Substitutions in a minibinder designed against the bacterial protein CheD

The binder covers a surface of CheD, a probable chemoreceptor glutamine deamidase, that is formed mostly by loops and mixes glycines and hydrophobic side chains with charged residues. It is a 69-residue minibinder with three helices, the second of which makes most of the contacts. Nothing here is measured, as all structures and outcomes are computed predictions.

Target sequence: MSSTPIRVRMAEFAIGKSPDILVTIGLGSCVGVAIYDRYNNIGGLIHIMLPENKKGLKPAKYADTGIPLLIKKMEEEGAKRRNMVAKIAGGSHMFSNGDDNGLNVGSRNIKAVREILAEQNIDIVGEDVGKTYGRTMEFHTEDGKVIIKSYKMGKKIL

Starting binder sequence: NEIDKLIEELEEAFEKVKDEEARYYLSDFISHLEYIKDEYGDDYGKFEDYIKFIKRELKDYKKNGKFIF

Backbone model:
Amino acid sequence: MSSTPIRVRMAEFAIGKSPDILVTIGLGSCVGVAIYDRYNNIGGLIHIMLPENKKGLKPAKYADTGIPLLIKKMEEEGAKRRNMVAKIAGGSHMFSNGDDNGLNVGSRNIKAVREILAEQNIDIVGEDVGKTYGRTMEFHTEDGKVIIKSYKMGKKIL
Amino acid sequence: NEIDKLIEELEEAFEKVKDEEARYYLSDFISHLEYIKDEYGDDYGKFEDYIKFIKRELKDYKKNGKFIF
């Protein structure tokens, strides 16, 4: 039986190998980070909820601990750091009129994700971030294609 | 505590929701409550009205199947 997509829930990650498809849904303020090693066809997808892990628990939930963990797990599966590139999506602000008391979780997540990926020496080669609409991120480990689906904007390929 | 209970209810609704727009709002409510909990702990008084808003919207969603805001 051909594989169903591997679902990555909020504050979770998964590793996939060609031809796995990894999917994360419900990217509002959260940021999906897809990391791909195209030479080994190994990918990782993480659903980041918050920017900074202050308590040291639940490392996959936060950008600063979750992204390094994802990279480490990809390396354990045979991926090489020097081959890795990233594509990111999400970090929207659904409540643009201030109904969320100015929390700005989306923009804080985007900033943290960019900073951590830069610290890890991983280039972002595609992105669909910010704005005011939610996204689903579908990551194809066969070729590294990332499809962004949104109710408002339709499909976009990163 | 009560924020944790609200997060659990929102997560349950998130897993069951079929409407994509509602799913994104549920996702944001969860993220915002998690942020408030992490950054403010028990000192979340300035968000009381927002927390009440989230509770009301979830209750209405459970009854009506959609958000209206």
């Amino acid at each position: 039986m051909s594989s169903t997509p591997i679902r990555v829930r909020m504050a979770e990650f998964a590793i996939g190998k060609s031809p796995d498809i990894l999917v994360t849904i419900g990217l509002g303020s959260c940021v999906g980070v897809a990391i791909y090693d195209r030479y080994n066809n190994i990918g990782g997808l993480i659903h980041i909820m918050l920017p900074e892990n202050k308590k040291g628990l639940k490392p996959a939930k936060y950008a600063d601990t979750g992204i390094p963990l994802l990279i480490k797990k990809m390396e354990e599966e045979g991926a090489k750091r020097r081959n890795m590139v990233a594509k990111i999506a999400g970090g929207s602000h659904m409540f643009s009129n201030g109904d969320d008391n100015g929390l700005n979780v989306g923009s804080r997540n985007i900033k943290a994700v960019r900073e951590i990926l830069a610290e890890q020496n991983i280039d972002i080669v595609g992105e669909d971030v910010g704005k005011t609409y939610g996204r689903t991120m579908e990551f194809h480990t066969e070729d590294g294609k990332v499809i962004i689906k949104s109710y408002k904007m339709g499909k976009k390929i990163l | 505590n009560e924020i944790d209970k609200l997060i659990e209810e929102l997560e349950e609704a998130f897993e069951k929701v079929k409407d994509e727009e509602a799913r994104y709002y549920l996702s944001d409510f969860i993220s915002h409550l998690e942020y408030i909990k992490d950054e403010y702990g028990d000192d979340y008084g300035k968000f009381e009205d927002y927390i009440k808003f989230i509770k009301r919207e979830l209750k209405d969603y459970k009854k009506n199947g959609k958000f209206i805001f």

Each variant is made from, and compared with, the parent sequence, meaning the best design up to that point. Residues of CheD are always marked as the target's; all others belong to the binder.

Due to E15→D/F47→E, the predicted interaction is severely undermined. In the parent sequence, E15 on helix 1 forms salt bridges with target R7 and R9, while F47 on helix 3 rests against target N101 and L103. The variant cannot be placed reliably on the target. Shortening the acid or putting a charge beside a leucine could each be responsible.

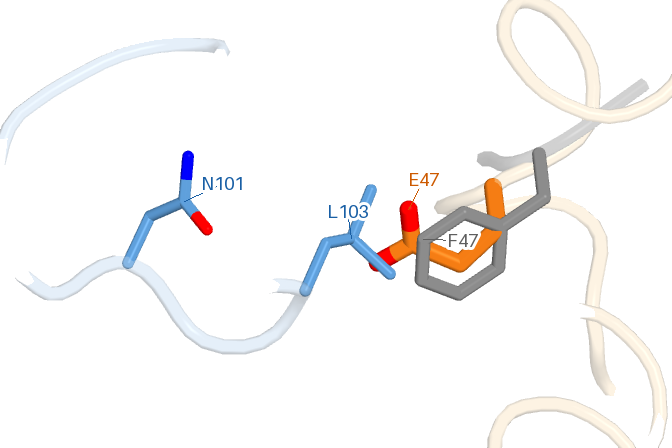
F47→E beside target N101 and L103, with the old side chain in gray, the new one in orange and target residues in blue. Here and below, any dashes link polar atoms that lie close in one sampled model; the discussion ignores those that don't recur across predictions.

With S27→H/F47→E installed, the design is expected to be a far inferior binder. S27, on helix 2, normally lies against target G26 and hydrogen bonds to its backbone, but no dependable binding mode emerges for the variant. Histidine may be too bulky for so close an approach, although F47→E, shared with the previous variant, could account for both results.

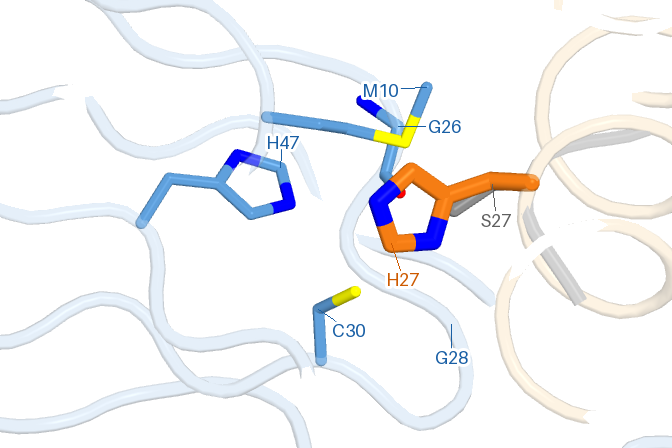
S27→H near target M10, G26 and G28, with the variant superimposed on the parent's pose.

According to the model, D28→L/F29→L likely diminishes binding. D28, on helix 2, hydrogen bonds to both the backbone and side chain of target S29 and contacts target G28, M94 and F95. Leucine cannot make these bonds and retains only target M94. Next door, L29 gives up the aromatic contact with target F95 and merely grazes target M94. New hydrogen bonds from Y24 to the target backbone apparently do not compensate.

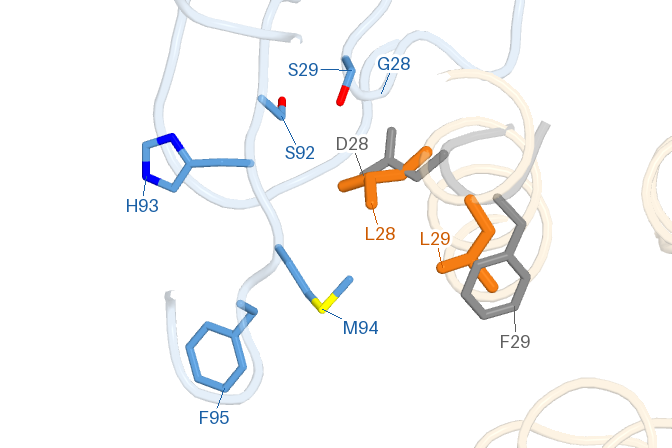
D28→L/F29→L with target G28, S29, M94 and F95.

E34→P greatly weakens the modelled interaction. E34 lies along target K61 and forms a salt bridge with it, whereas the variant has no trustworthy placement. Proline removes the charge and lacks the backbone amide hydrogen that a helix uses, so it may also distort helix 2.

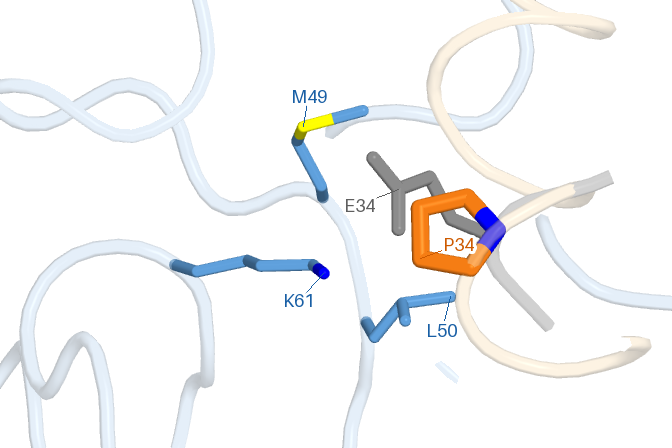
E34→P near target M49, L50 and K61, with the variant overlaid on the parent's pose.

Carrying S27→D, the design is predicted to be a poorer binder. The hydrogen bond to target G26 disappears, and D27 meets target M10 instead. The binder shifts, pairing E20 with target R7 but drawing F14 away from target M10, I25 and G26. This stretch of target backbone seems to suit a small, neutral neighbour.

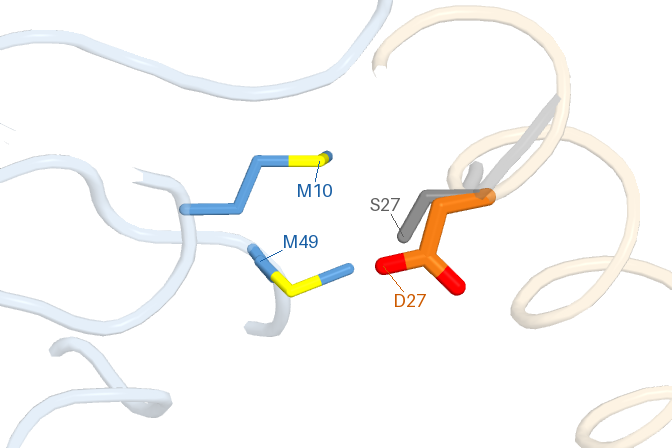
S27→D near target M10 and M49, with the parent binder overlaid on the new pose.

The model indicates that Y24→D likely enhances binding by a large margin. Y24, early in helix 2, contacts target G26, G134 and R135, while the smaller D24 sits against target M94 and G134. R23 trades its contact with target G26 for a hydrogen bond to target T136, and Y50 reaches target L103. Removing the ring may let the helix seat more favorably. This variant becomes the parent sequence.

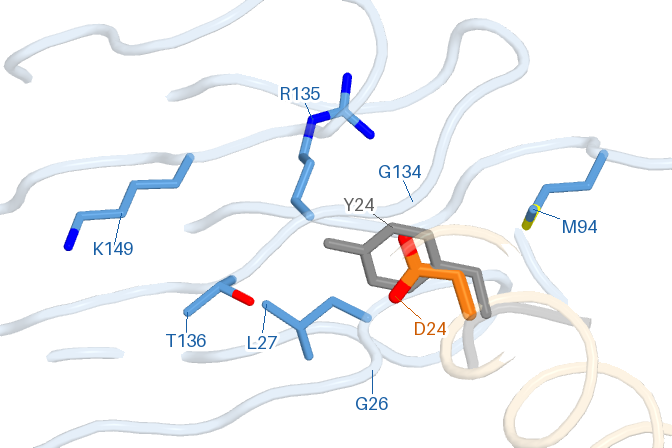
Y24→D among target G26, M94, G134, R135 and T136.

Owing to H32→Y, the computed interaction is much weaker. H32, on helix 2, hydrogen bonds to target S29 and touches target F95, L103 and V105. Tyrosine bonds instead to target D100 and the backbone of target V105, leaving target S29 and F95, while I36 and Y50 lose target L103. The longer ring probably disturbs neighbouring packing more than its new bonds can repay.

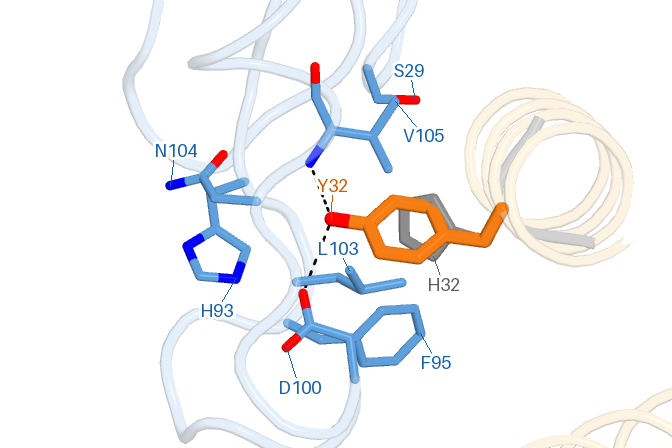
H32→Y with target S29, F95, D100, L103 and V105.

With F14→L in place, a far inferior binder is predicted. F14, on helix 1, covers target M10, I25 and G26, and with leucine there the complex cannot be modelled with confidence. Hydrophobicity alone appears insufficient, suggesting that this patch needs the breadth of an aromatic ring.

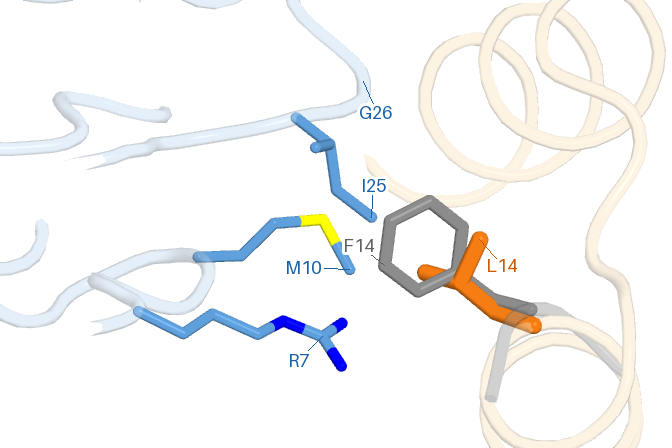
F14→L near target M10, I25 and G26, with the variant superimposed on the parent's pose.

By the model's account, F29→N likely reduces binding sharply. F29 packs against target F95, which the small, polar asparagine hardly reaches. Y50 gains contact with that ring, but the hydrogen bonds from R23 to target T136 and from H32 to target S29 are lost. The paired phenylalanines may therefore help position much of helix 2.

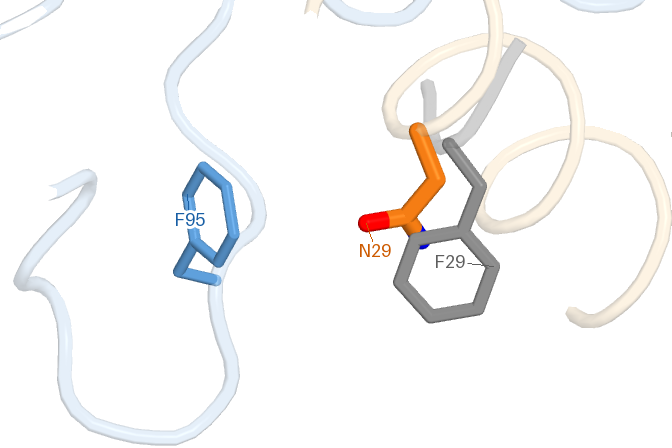
F29→N beside target F95.

As a result of D28→N/I36→M, the predicted interaction is strongly impaired. N28 keeps the hydrogen bond to the backbone of target S29, but loses the one to its side chain, along with target G28 and F95. Further along helix 2, M36 only brushes target L103, against which I36 is packed. Either the missing carboxylate or the looser hydrophobic fit could be the cause.

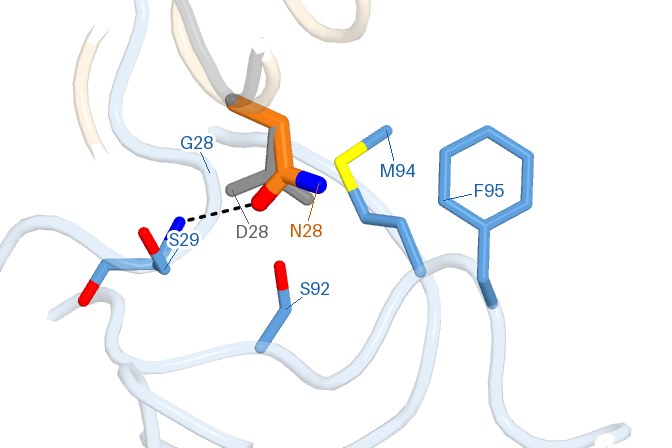
D28→N with target G28, S29, M94 and F95.

Bearing R23→M/E39→V, the design is expected to bind far less well. The substitutions lie toward opposite ends of helix 2. M23 preserves contact with target I25 but not the hydrogen bond of arginine to target T136. V39 forfeits the salt bridge to target K54 and finds no lasting partner. The costs of the two polar losses cannot be separated.

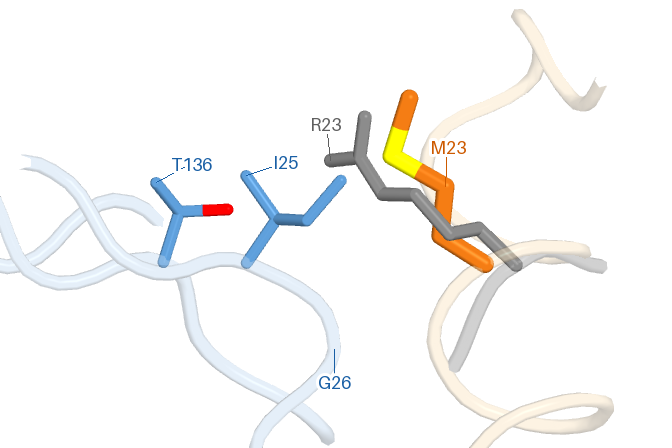
R23→M near target I25, G26 and T136.

From the prediction, R23→I/E39→L likely diminishes binding greatly. I23 likewise holds target I25 without bonding to target T136, and L39 scarcely meets target K54. Y35 picks up target P51, but the salt bridge from E15 to target R7 breaks. This second hydrophobic pair also seems unable to stand in for the charged residues.

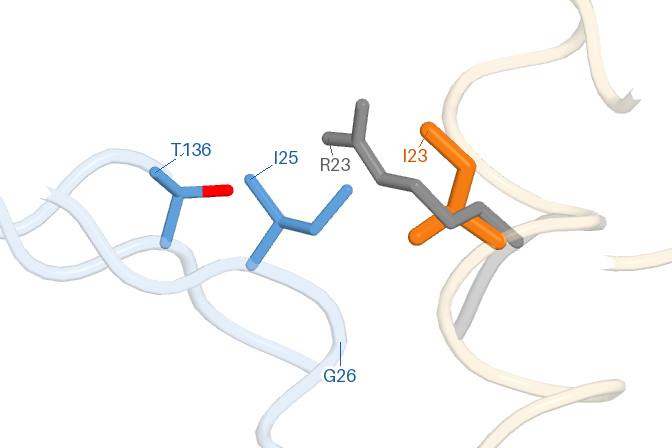
R23→I near target I25, G26 and T136.

After F53→I, the modelled interaction is essentially undisturbed. F53, on helix 3, only skims target F95 and D99, and isoleucine settles against target D99. The position appears peripheral enough to accept another hydrophobic shape. The substitution is not carried forward.

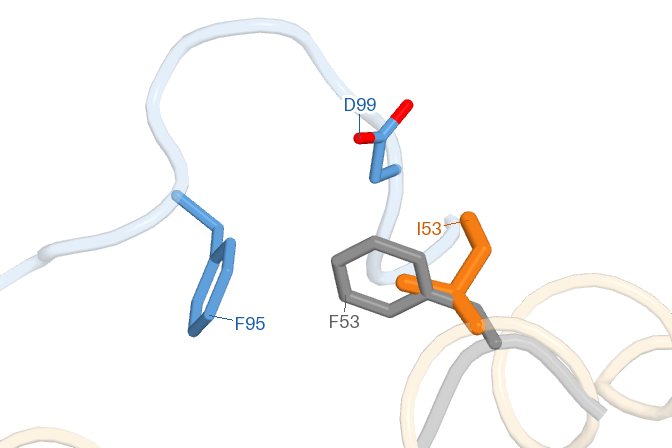
F53→I beside target F95 and D99.

With E39→D introduced, the design is computed to be a much poorer binder. Aspartate, one methylene shorter, still forms the salt bridge to target K54, and the only contact lost is between D28 and target M94. The shorter reach might strain the placement of the helix, but the contacts do not explain so large an effect.

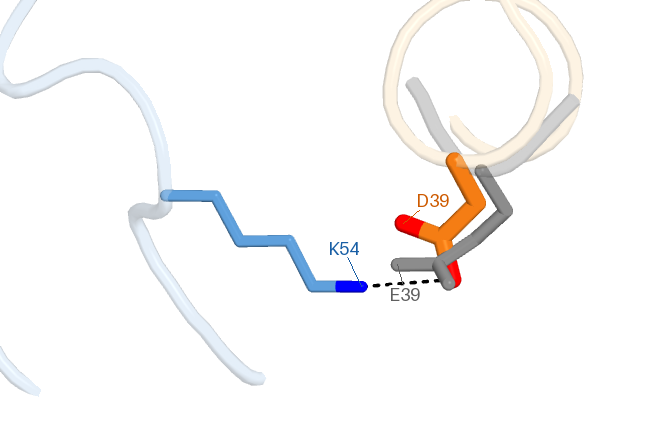
E39→D beside target K54.

The model suggests that S31→A/D49→P likely enhances binding. S31, on helix 2, lightly touches target S29, C30, M49 and L50, and A31 stays in marginal contact with the last three. Position 49, on helix 3, has no persistent target contact before or after. The contacts thus offer no clear explanation. Alanine may favor the helix and its largely nonpolar surroundings, or proline may adjust helix 3, but neither can be credited alone. Both enter the parent sequence.

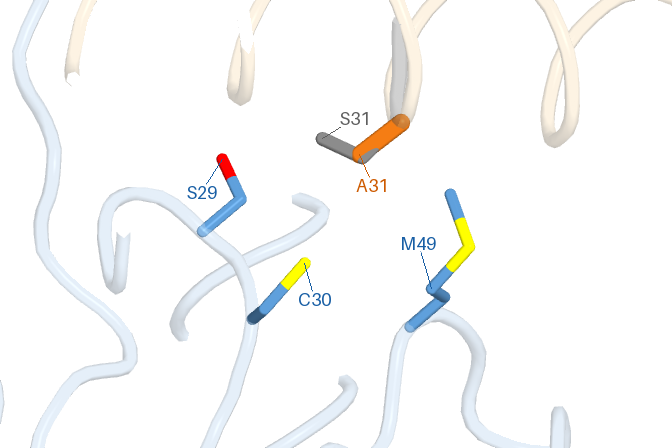
S31→A near target S29, C30 and M49.

Because of R23→F/Y50→L, the predicted interaction is undermined. F23 keeps target I25 but cannot hydrogen bond to target T136. On helix 3, Y50 spans target D99, D100 and L103, whereas L50 turns to target F95. E15 also loses its salt bridge to target R7. The result fits a role for the polar tip of R23, though that position is never changed alone.

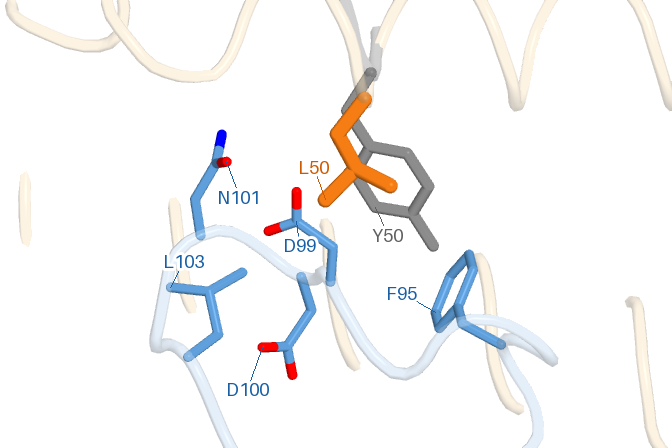
Y50→L among target F95, D99, D100 and L103.

With E57→A installed, the design is expected to be a roughly equivalent binder. Neither side chain at this helix 3 position engages the target consistently. Elsewhere, D38 gains packing against target Y62, while D28 loses target G28 and F95 and I30 loses target M10, apparently at little net cost. The parent sequence is retained.

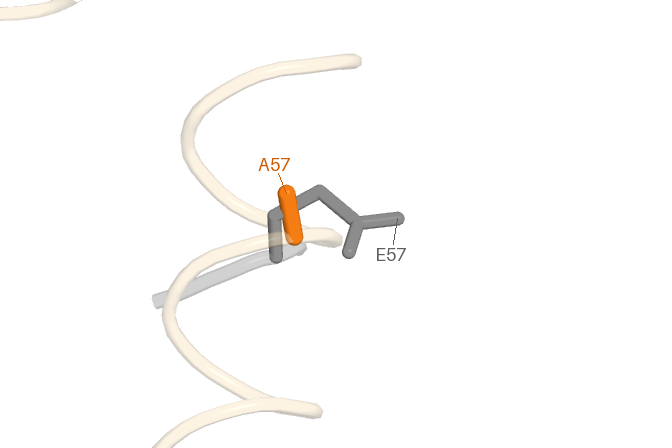
E57→A, with no target residue near enough to be drawn.

In the model's estimate, D28→T likely weakens binding severely. Threonine contacts target C30 in place of target G28 and F95, and makes neither hydrogen bond to target S29. R23, D24 and H32 also lose their respective contacts with target T136, M94 and F95. Leucine, asparagine and threonine all lack the bond to the side chain of target S29, which suggests that the carboxylate is specifically suited to this site.

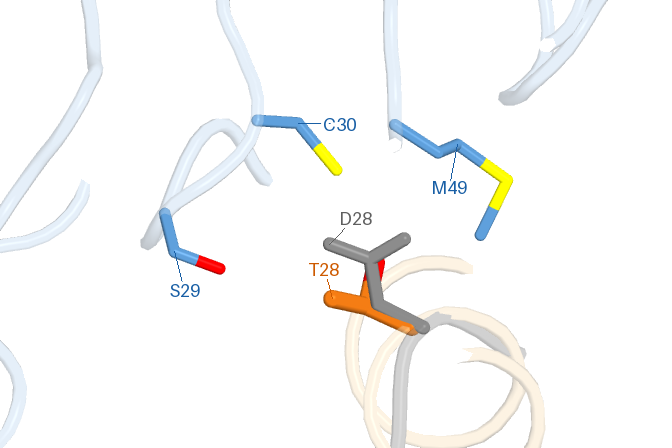
D28→T near target S29, C30 and M49, with the parent binder overlaid on the new pose.

The best design overall carries Y24→D/S31→A/D49→P. It is predicted to bind far better than the starting design, and its interface is modelled with confidence.

Final binder sequence: NEIDKLIEELEEAFEKVKDEEARDYLSDFIAHLEYIKDEYGDDYGKFEPYIKFIKRELKDYKKNGKFIF

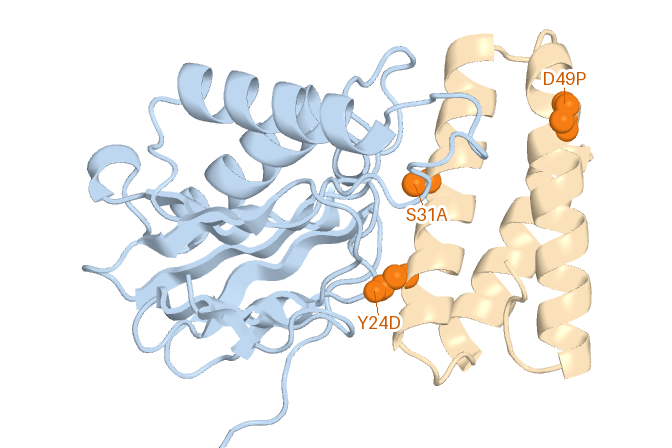
The final complex, with the target in pale blue, the binder in pale orange and the side chains of D24, A31 and P49 as orange spheres.

Against this target, the predictions favor a helix that follows the glycine-containing loop closely, with a small serine at 27 bonding to target G26, and aspartate at 28 and histidine at 32 bonding to target S29. At 24 they strongly prefer a compact aspartate to tyrosine. Phenylalanines are favored at 14, over target M10 and I25, and at 29, against target F95. I36, F47 and Y50 gather around target L103, although the evidence for each comes only from paired substitutions.

Around this core, the favored design uses long charged side chains: E15 for target R7, R23 for target T136, E34 for target K61 and E39 for target K54, where even aspartate falls short. A31 and P49 are favored as a pair, while positions 53 and 57 tolerate the changes tried. The predictions argue against proline at 34 within helix 2, larger residues at 27 or 32, smaller ones at 14 or 29, replacing D28, and exchanging the charged contacts at 23 and 39 for hydrophobic ones.